# Reshaping a minibinder against cytochrome b-c1 complex subunit 6

The surface covered by this binder lay mostly along the helices of subunit 6 of the cytochrome b-c1 complex from flowering plants. Aromatic side chains clustered toward one end, charged residues occupied the middle, and a patch of leucine and phenylalanine sat near the C terminus. All the structures and binding outcomes described here came from computation, and none was measured.

Target sequence: MSADEEVVDPKKYLEESCKPKCVKPLLEYQACVKRIQGDDSGHKHCTGQYFDYWHCIDKCVAPKLFAKLK

Starting minibinder, 90 residues: GLSPEDRKIILKIAKKIKEALVEHFDGEAEEVIEKIEEIVDEYMDKLSDEAKLVVEYMVDRIIDSMQAKPEDKKETAIRFVEFYIDFLEQ

Predicted starting complex, target first:
């Protein structure tokens, strides 16, 4: 018997609920990744777009976690 | 909501993780991840079940940042832990 199969992972549930709010930074990150895939210089990166996306997600997730913990 | 005691412990964990990142993360994630897990293990039995979920989420984000392929993994991981410190201090 596996408890993992009975319980929805609240971390993944909260992330999924927040993803629709963060479509714009996701698209900007994906566009950045595609842009640098053909770049031979090696100087381009998507670090800011990576942070912007996950920061958007966690800005949405963090207060939901804290509200559920009250 | 989190108890004041839970908030204080989570904040202490976050600050210790920040110190480990600043002082020891030079691009090799595995050794610093072990230090982070030791920090978490020291405090987990002092947290409510609800606070454990918050710590797990925060730590998972930081570790994912250390293992992802952004060019500045150290800076990115530090920026995430600073987000959580600021959130906990608000």
């Amino acid at each position: 018997m596996s408890a993992d199969e009975e319980v929805v992972d609240p971390k993944k549930y909260l992330e999924e609920s927040c993803k629709p709010k963060c479509v714009k930074p996701l698209l900007e990150y994906q566009a950045c990744v595609k842009r640098i895939q053909g770049d031979d210089s090696g100087h381009k990166h998507c670090t800011g777009q990576y942070f912007d996306y996950w920061h958007c997600i966690d800005k949405c997730v963090a207060p939901k976690l804290f509200a559920k913990l009250k | 909501g989190l108890s004041p005691e839970d908030r204080k412990i989570i904040l202490k964990i976050a600050k210790k993780i920040k110190e480990a990142l600043v002082e020891h993360f030079d691009g090799e994630a595995e050794e610093v991840i072990e230090k982070i897990e030791e920090i978490v293990d020291e405090y987990m039995d002092k947290l409510s079940d609800e606070a454990k979920l918050v710590v797990e989420y925060m730590v998972d984000r930081i570790i994912d940042s250390m293992q992802a392929k952004p060019e500045d993994k150290k800076e990115t991981a530090i920026r995430f832990v600073e987000f959580y410190i600021d959130f906990l201090e608000q």

The binder met this surface mainly through its third and fourth helices. From helix 3, Tyr57, Asp60 and Arg61 faced the charged group formed by the target's Lys11, Glu15 and Asp58. From helix 4, Phe80, Phe83 and Phe87 lay along the target between Phe51 and Phe66. Each candidate was made from the best design so far, called the template, and compared with it.

1. With S65G and F83Y, the modelled interface deteriorated. The binder's Phe83 had rested against target His55, Asp58, Lys59 and Ala62, whereas tyrosine kept only His55. Position 65 in helix 3 merely grazed target Tyr50 either way. Glycine can loosen a helix and an added hydroxyl can be costly to bury, so either replacement may have contributed. The starting design remained the template.

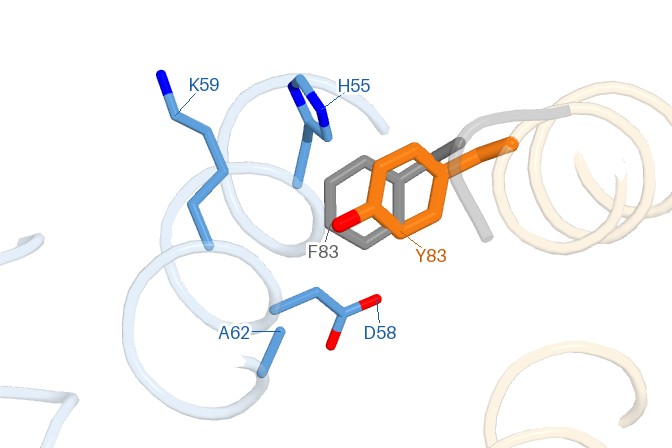
F83Y, with the old side chain in gray, the new one in orange, and target His55, Asp58, Lys59 and Ala62 in blue. These views use one predicted model apiece and draw its polar contacts as dashes; the description keeps to bonds found in a majority of the models.

2. A68E and D72G brought a predicted gain. At the end of binder helix 3, Glu68 leaned on target Tyr50 as alanine had, while Gly72 in the following loop gave up a faint contact with target Thr47. The longer glutamate may have offered the ring more surface, or glycine may have eased the turn. Both replacements entered the template.

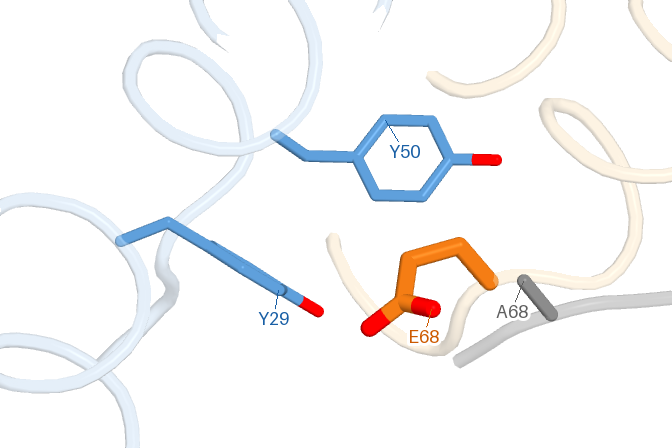
A68E beside target Tyr29 and Tyr50.

3. The candidate carrying Y57V, S65A, K69L and Y84W scored above the template and took its place. Val57 kept contact with target Lys11 and Leu65 but surrendered the tyrosine's hydrogen bonds to Glu15 and Asp58. Ala65 settled against target Tyr50, and the loop residue Leu69 covered Thr47 and Tyr50, where lysine had found no lasting partner. In helix 4, Trp84 lost a hydrogen bond to target Asp58 but stayed against it and reached Ala62. Together, the added nonpolar contacts plausibly outweighed the lost polar ones.

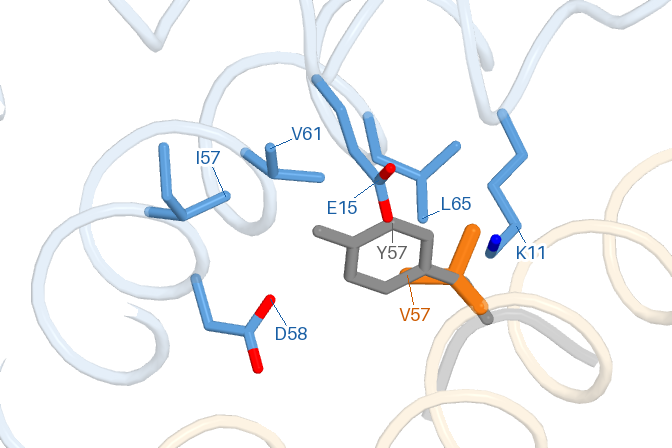
Y57V among target Lys11, Glu15, Asp58, Val61 and Leu65.

4. After R7L, E50R, A65N and F83K, predicted binding was weaker, and the template was kept. Lys83 touched target Phe51 and His55 but abandoned Asp58, Lys59 and Ala62, and Leu7 in helix 1 lost the arginine's contact with target Phe66. Arg50 added target Lys68 to its contact with Leu69, while Asn65 stayed on Tyr50. A flexible cation at binder position 83 was probably a poor substitute for a flat ring, especially near a target lysine.

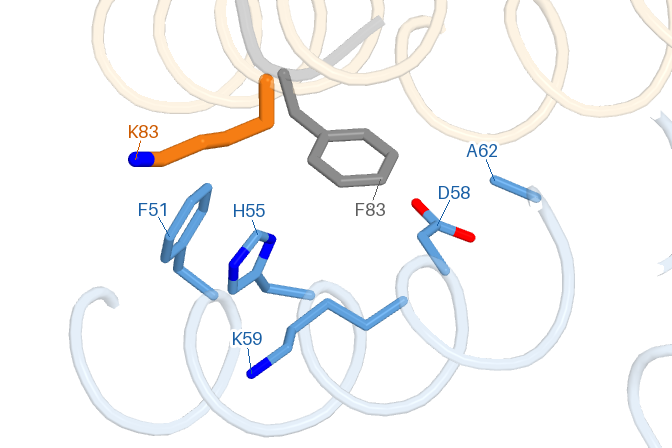
F83K with target Phe51, His55, Asp58, Lys59 and Ala62.

5. Combining L53M, R61A and A65M in helix 3 caused a large predicted loss, and none was retained. The binder could not be placed reliably, leaving its new contacts unknown. In the template, Arg61 had formed salt bridges with target Glu15 and Asp58 and lain against Trp54, a role alanine could not fill. That was a likely cause, although the methionines might also have disturbed the fit of position 53 on target Pro10 and Leu65, or of position 65 on Tyr50.

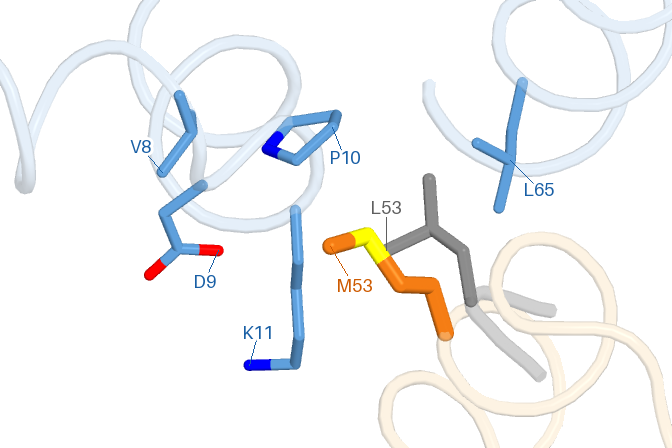
L53M near target Asp9, Pro10, Lys11 and Leu65.

6. E50D and L69I left predicted binding about the same. The binder's Asp50 still touched the target's Leu69, and the binder's Ile69 still covered target Thr47 and Tyr50. Both replacements preserved side-chain character as well as partners, which probably explained the tolerance. Neither was carried forward.

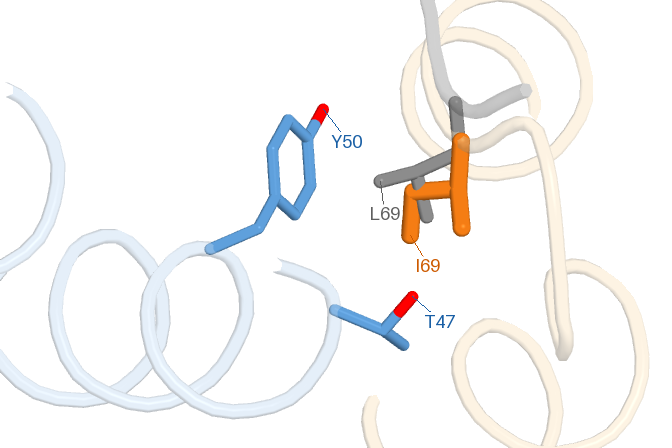
L69I next to target Thr47 and Tyr50.

7. L53Y, V57A, E68N and F87R together scored far below the template and were discarded. Tyr53 and Ala57 both lost target Leu65, keeping Pro10 and Lys11 respectively. Asn68 hardly reached target Tyr50, to which the template's glutamate had been hydrogen bonded, and Arg87 retained target Phe66 but not Ala62 or Pro63. Packing thinned at every replaced position, so the cost may have been cumulative.

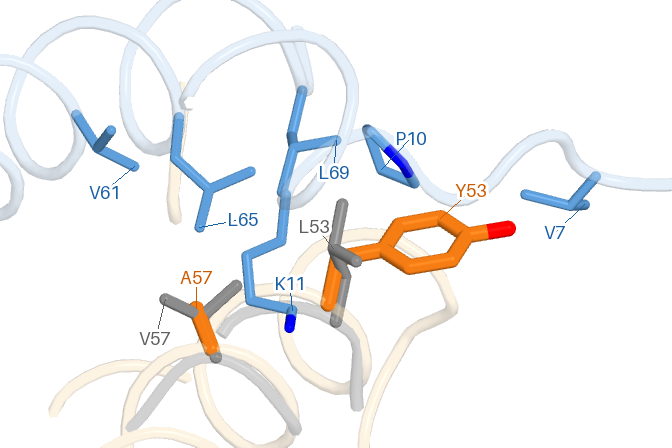
L53Y and V57A with target Pro10, Lys11, Val61 and Leu65.

8. When L53K, D60L and L88F were introduced, the modelled interface deteriorated sharply. Lys53 kept target Pro10 but lost Leu65, and Leu60 touched target Lys11 without the aspartate's salt bridge. The binder's Arg61 now sat close to that lysine, suggesting uncompensated repulsion between positive charges. Phe88 contacted target Phe66, as leucine had. The template stood.

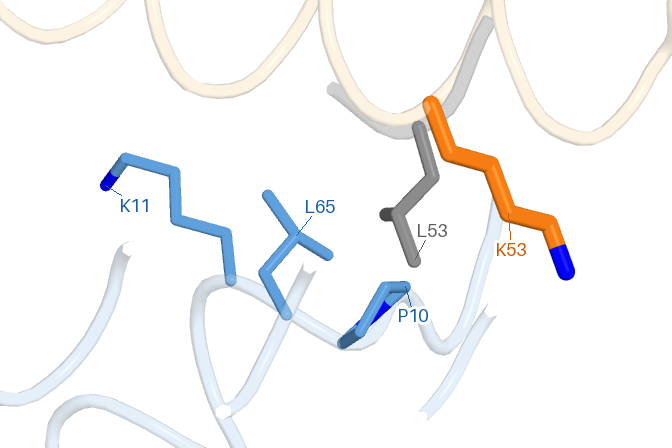
L53K beside target Pro10, Lys11 and Leu65.

9. V54L, R61H and F83Y produced a predicted loss and were not adopted. His61 made hydrogen bonds to target Glu15 and Asp58 in place of salt bridges, and a mostly neutral histidine probably suited these acids less well. Leu54 in helix 3 kept target Leu65 but lost Phe66. Tyr83 preserved the phenylalanine's contacts this time, so the hydroxyl did not inevitably displace the ring.

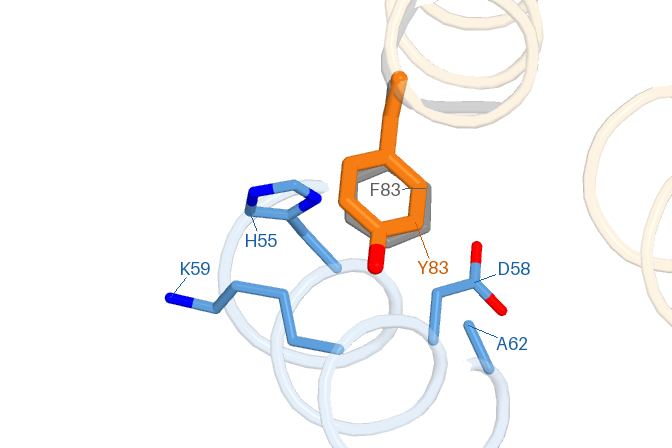
F83Y alongside target His55, Asp58, Lys59 and Ala62.

10. The candidate with E68D and F87V scored roughly level with the template, which stayed in place. Asp68 maintained the hydrogen bond and packing with target Tyr50. Val87 let go of target Ala62 and Pro63 while holding Phe66, and the binder's Trp84 picked up target Leu65. The ring at binder position 87 therefore seemed dispensable.

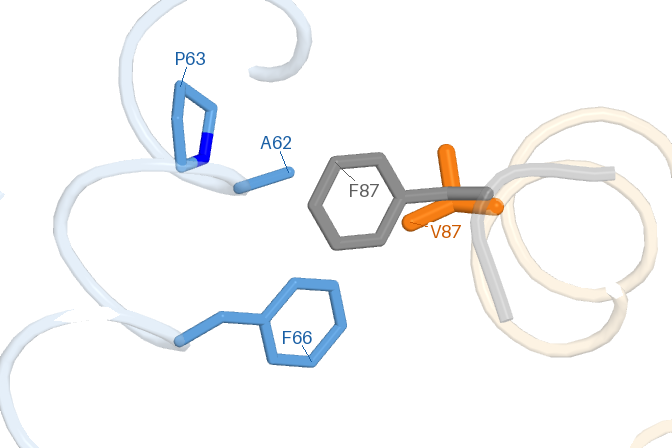
F87V with target Ala62, Pro63 and Phe66.

11. With L69Y, R79I and F83Y, predicted binding was much weaker, and the candidate was dropped. In the template, Leu69 had covered target Thr47 and Tyr50, Arg79 had lain on Phe51, and Phe83 had spanned the stretch from His55 to Ala62. No trustworthy arrangement of the new complex emerged, so contacts could not reveal which replacement mattered.

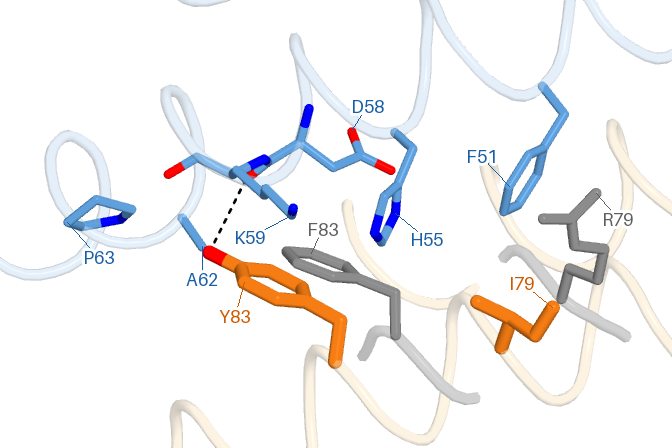
F83Y and R79I near target Phe51, His55, Asp58, Lys59 and Ala62.

12. G1S, R79N and F80R led to a large predicted loss, leaving the template unchanged. The binder's Phe80 had nestled among target Tyr50, Phe51, Trp54 and His55. Arg80 kept only Trp54 of these and formed a salt bridge with target Asp58, against which the binder's Arg61 and Trp84 stopped packing. Asn79 stayed on target Phe51, and Ser1 gained a backbone hydrogen bond to target Leu69. The new polar links apparently could not repay the loss of a ring from the aromatic cluster.

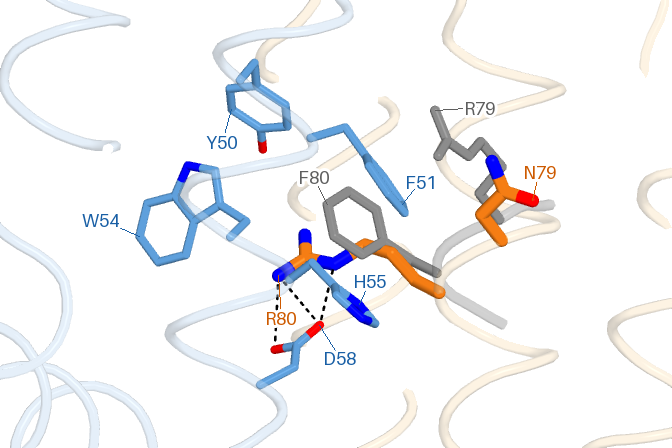
F80R and R79N among target Tyr50, Phe51, Trp54, His55 and Asp58.

13. Following L2G, E50D and T76V, the modelled interface improved, and all three joined the template. Val76 in helix 4 added target Thr47 to the threonine's contact with Phe51. Gly2 relinquished target Phe66 and Leu69, while the binder's Trp84 gained Leu65 and Phe66. Asp50 shifted from target Leu69 to Lys68. Since E50D had been part of a neutral candidate earlier, the more nonpolar valine or the tryptophan's wider reach seemed the likelier explanation.

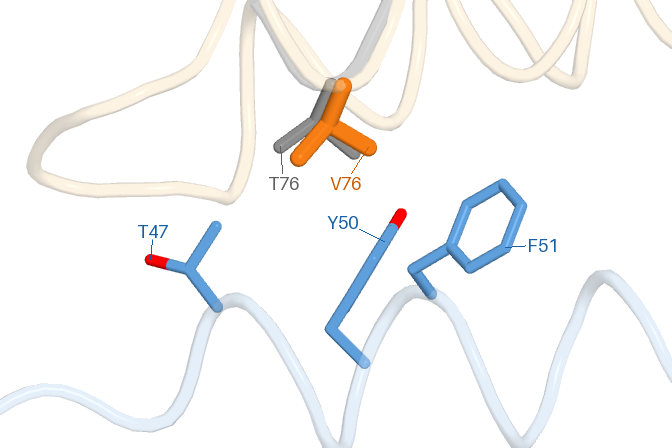
T76V beside target Thr47, Tyr50 and Phe51.

14. V54T and F87S made predicted binding stronger and were carried forward. The local contacts did not explain why: Thr54 only skimmed target Leu65 and Phe66, where valine had packed, and Ser87 kept Phe66 but lost Ala62 and Pro63. Elsewhere, the binder's Ser3 formed a backbone hydrogen bond with target Leu69, its Ile10 met the same residue, and its Trp84 hydrogen bonded to target Asp58. Removing bulk may have let the surfaces settle differently.

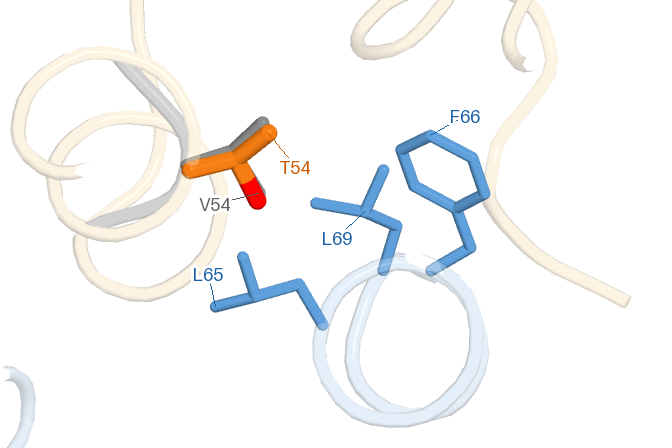
V54T with target Leu65, Phe66 and Leu69.

15. The pairing of D60Q and G72Y scored below the template and was set aside. Gln60 still lay against target Lys11 but could not form the salt bridge. Tyr72 reached target His45, whereas glycine had only brushed Thr47, and the neighbouring binder Glu71 lost its backbone hydrogen bond to Thr47. As in candidate 8, removing the charge at position 60 was a plausible cost, though the altered loop could have shared the blame.

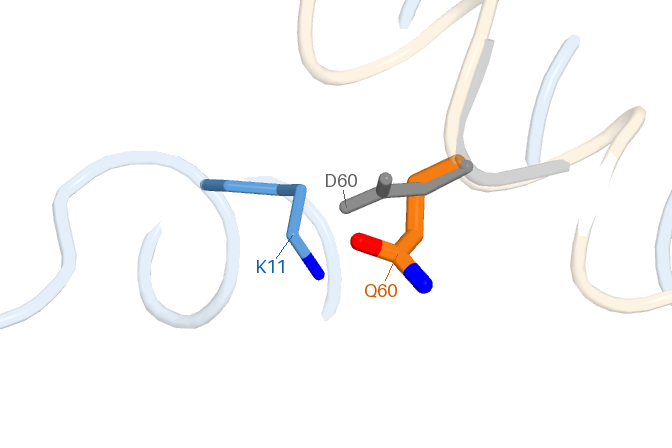
D60Q next to target Lys11.

16. P4V and W84R gave a predicted loss, so neither was kept. Position 4 in helix 1 had no persistent target contact before or after. Arg84 turned the tryptophan's hydrogen bond with target Asp58 into a salt bridge but forfeited Ala62, Leu65 and Phe66. Tryptophan probably suited this boundary because it could donate a hydrogen bond while also covering nonpolar surface.

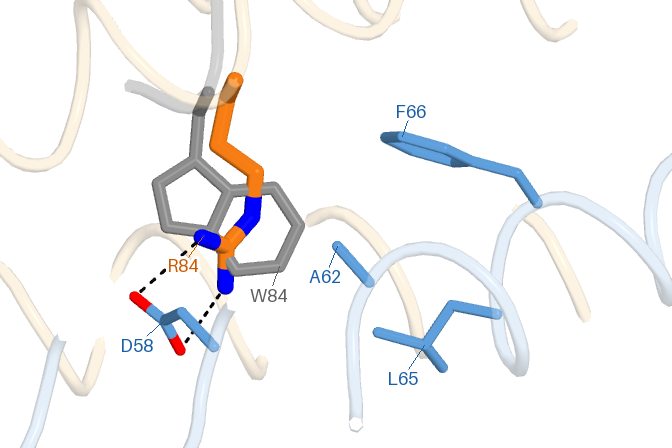
W84R with target Asp58, Ala62, Leu65 and Phe66.

The best design overall was candidate 14, which scored far above the start and had a confidently modelled interface. It carried L2G, E50D, V54T, Y57V, S65A, A68E, K69L, D72G, T76V, Y84W and F87S.

Final sequence: GGSPEDRKIILKIAKKIKEALVEHFDGEAEEVIEKIEEIVDEYMDKLSDDAKLTVEVMVDRIIDAMQELPEGKKEVAIRFVEFWIDSLEQ

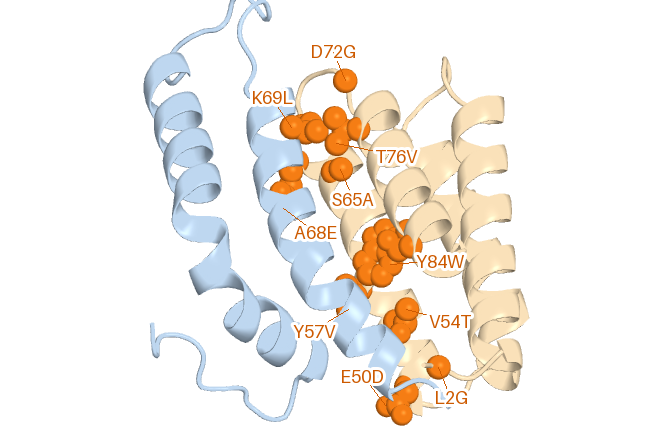
The whole final complex, with the target in pale blue, the binder in pale orange and side chains that differ from the start as orange spheres.

For this target, the predictions favored a charged centre flanked by nonpolar packing, although replacements always came in groups and individual roles remained inferences. In the centre, that meant an acid at binder position 60 for target Lys11 and arginine at 61 for Glu15 and Asp58. Along helix 4, it meant phenylalanine at 80 for the target's aromatic cluster, phenylalanine at 83 for the stretch from His55 to Ala62, and tryptophan at 84 to span Asp58, Leu65 and Phe66.

Around that core, the preferred binder placed aliphatic Leu53 and Val57 on target Leu65, and Ala65, Leu69 and Val76 on the patch formed by target Thr47, Tyr50 and Phe51. Either acid at binder position 68 could hydrogen bond to Tyr50, and position 87 could be small. The changes to avoid were neutralizing binder positions 60 or 61, replacing Leu53 with something bulky or charged, and trading the rings at 80, 83 or 84 for positive side chains, even where that added a salt bridge.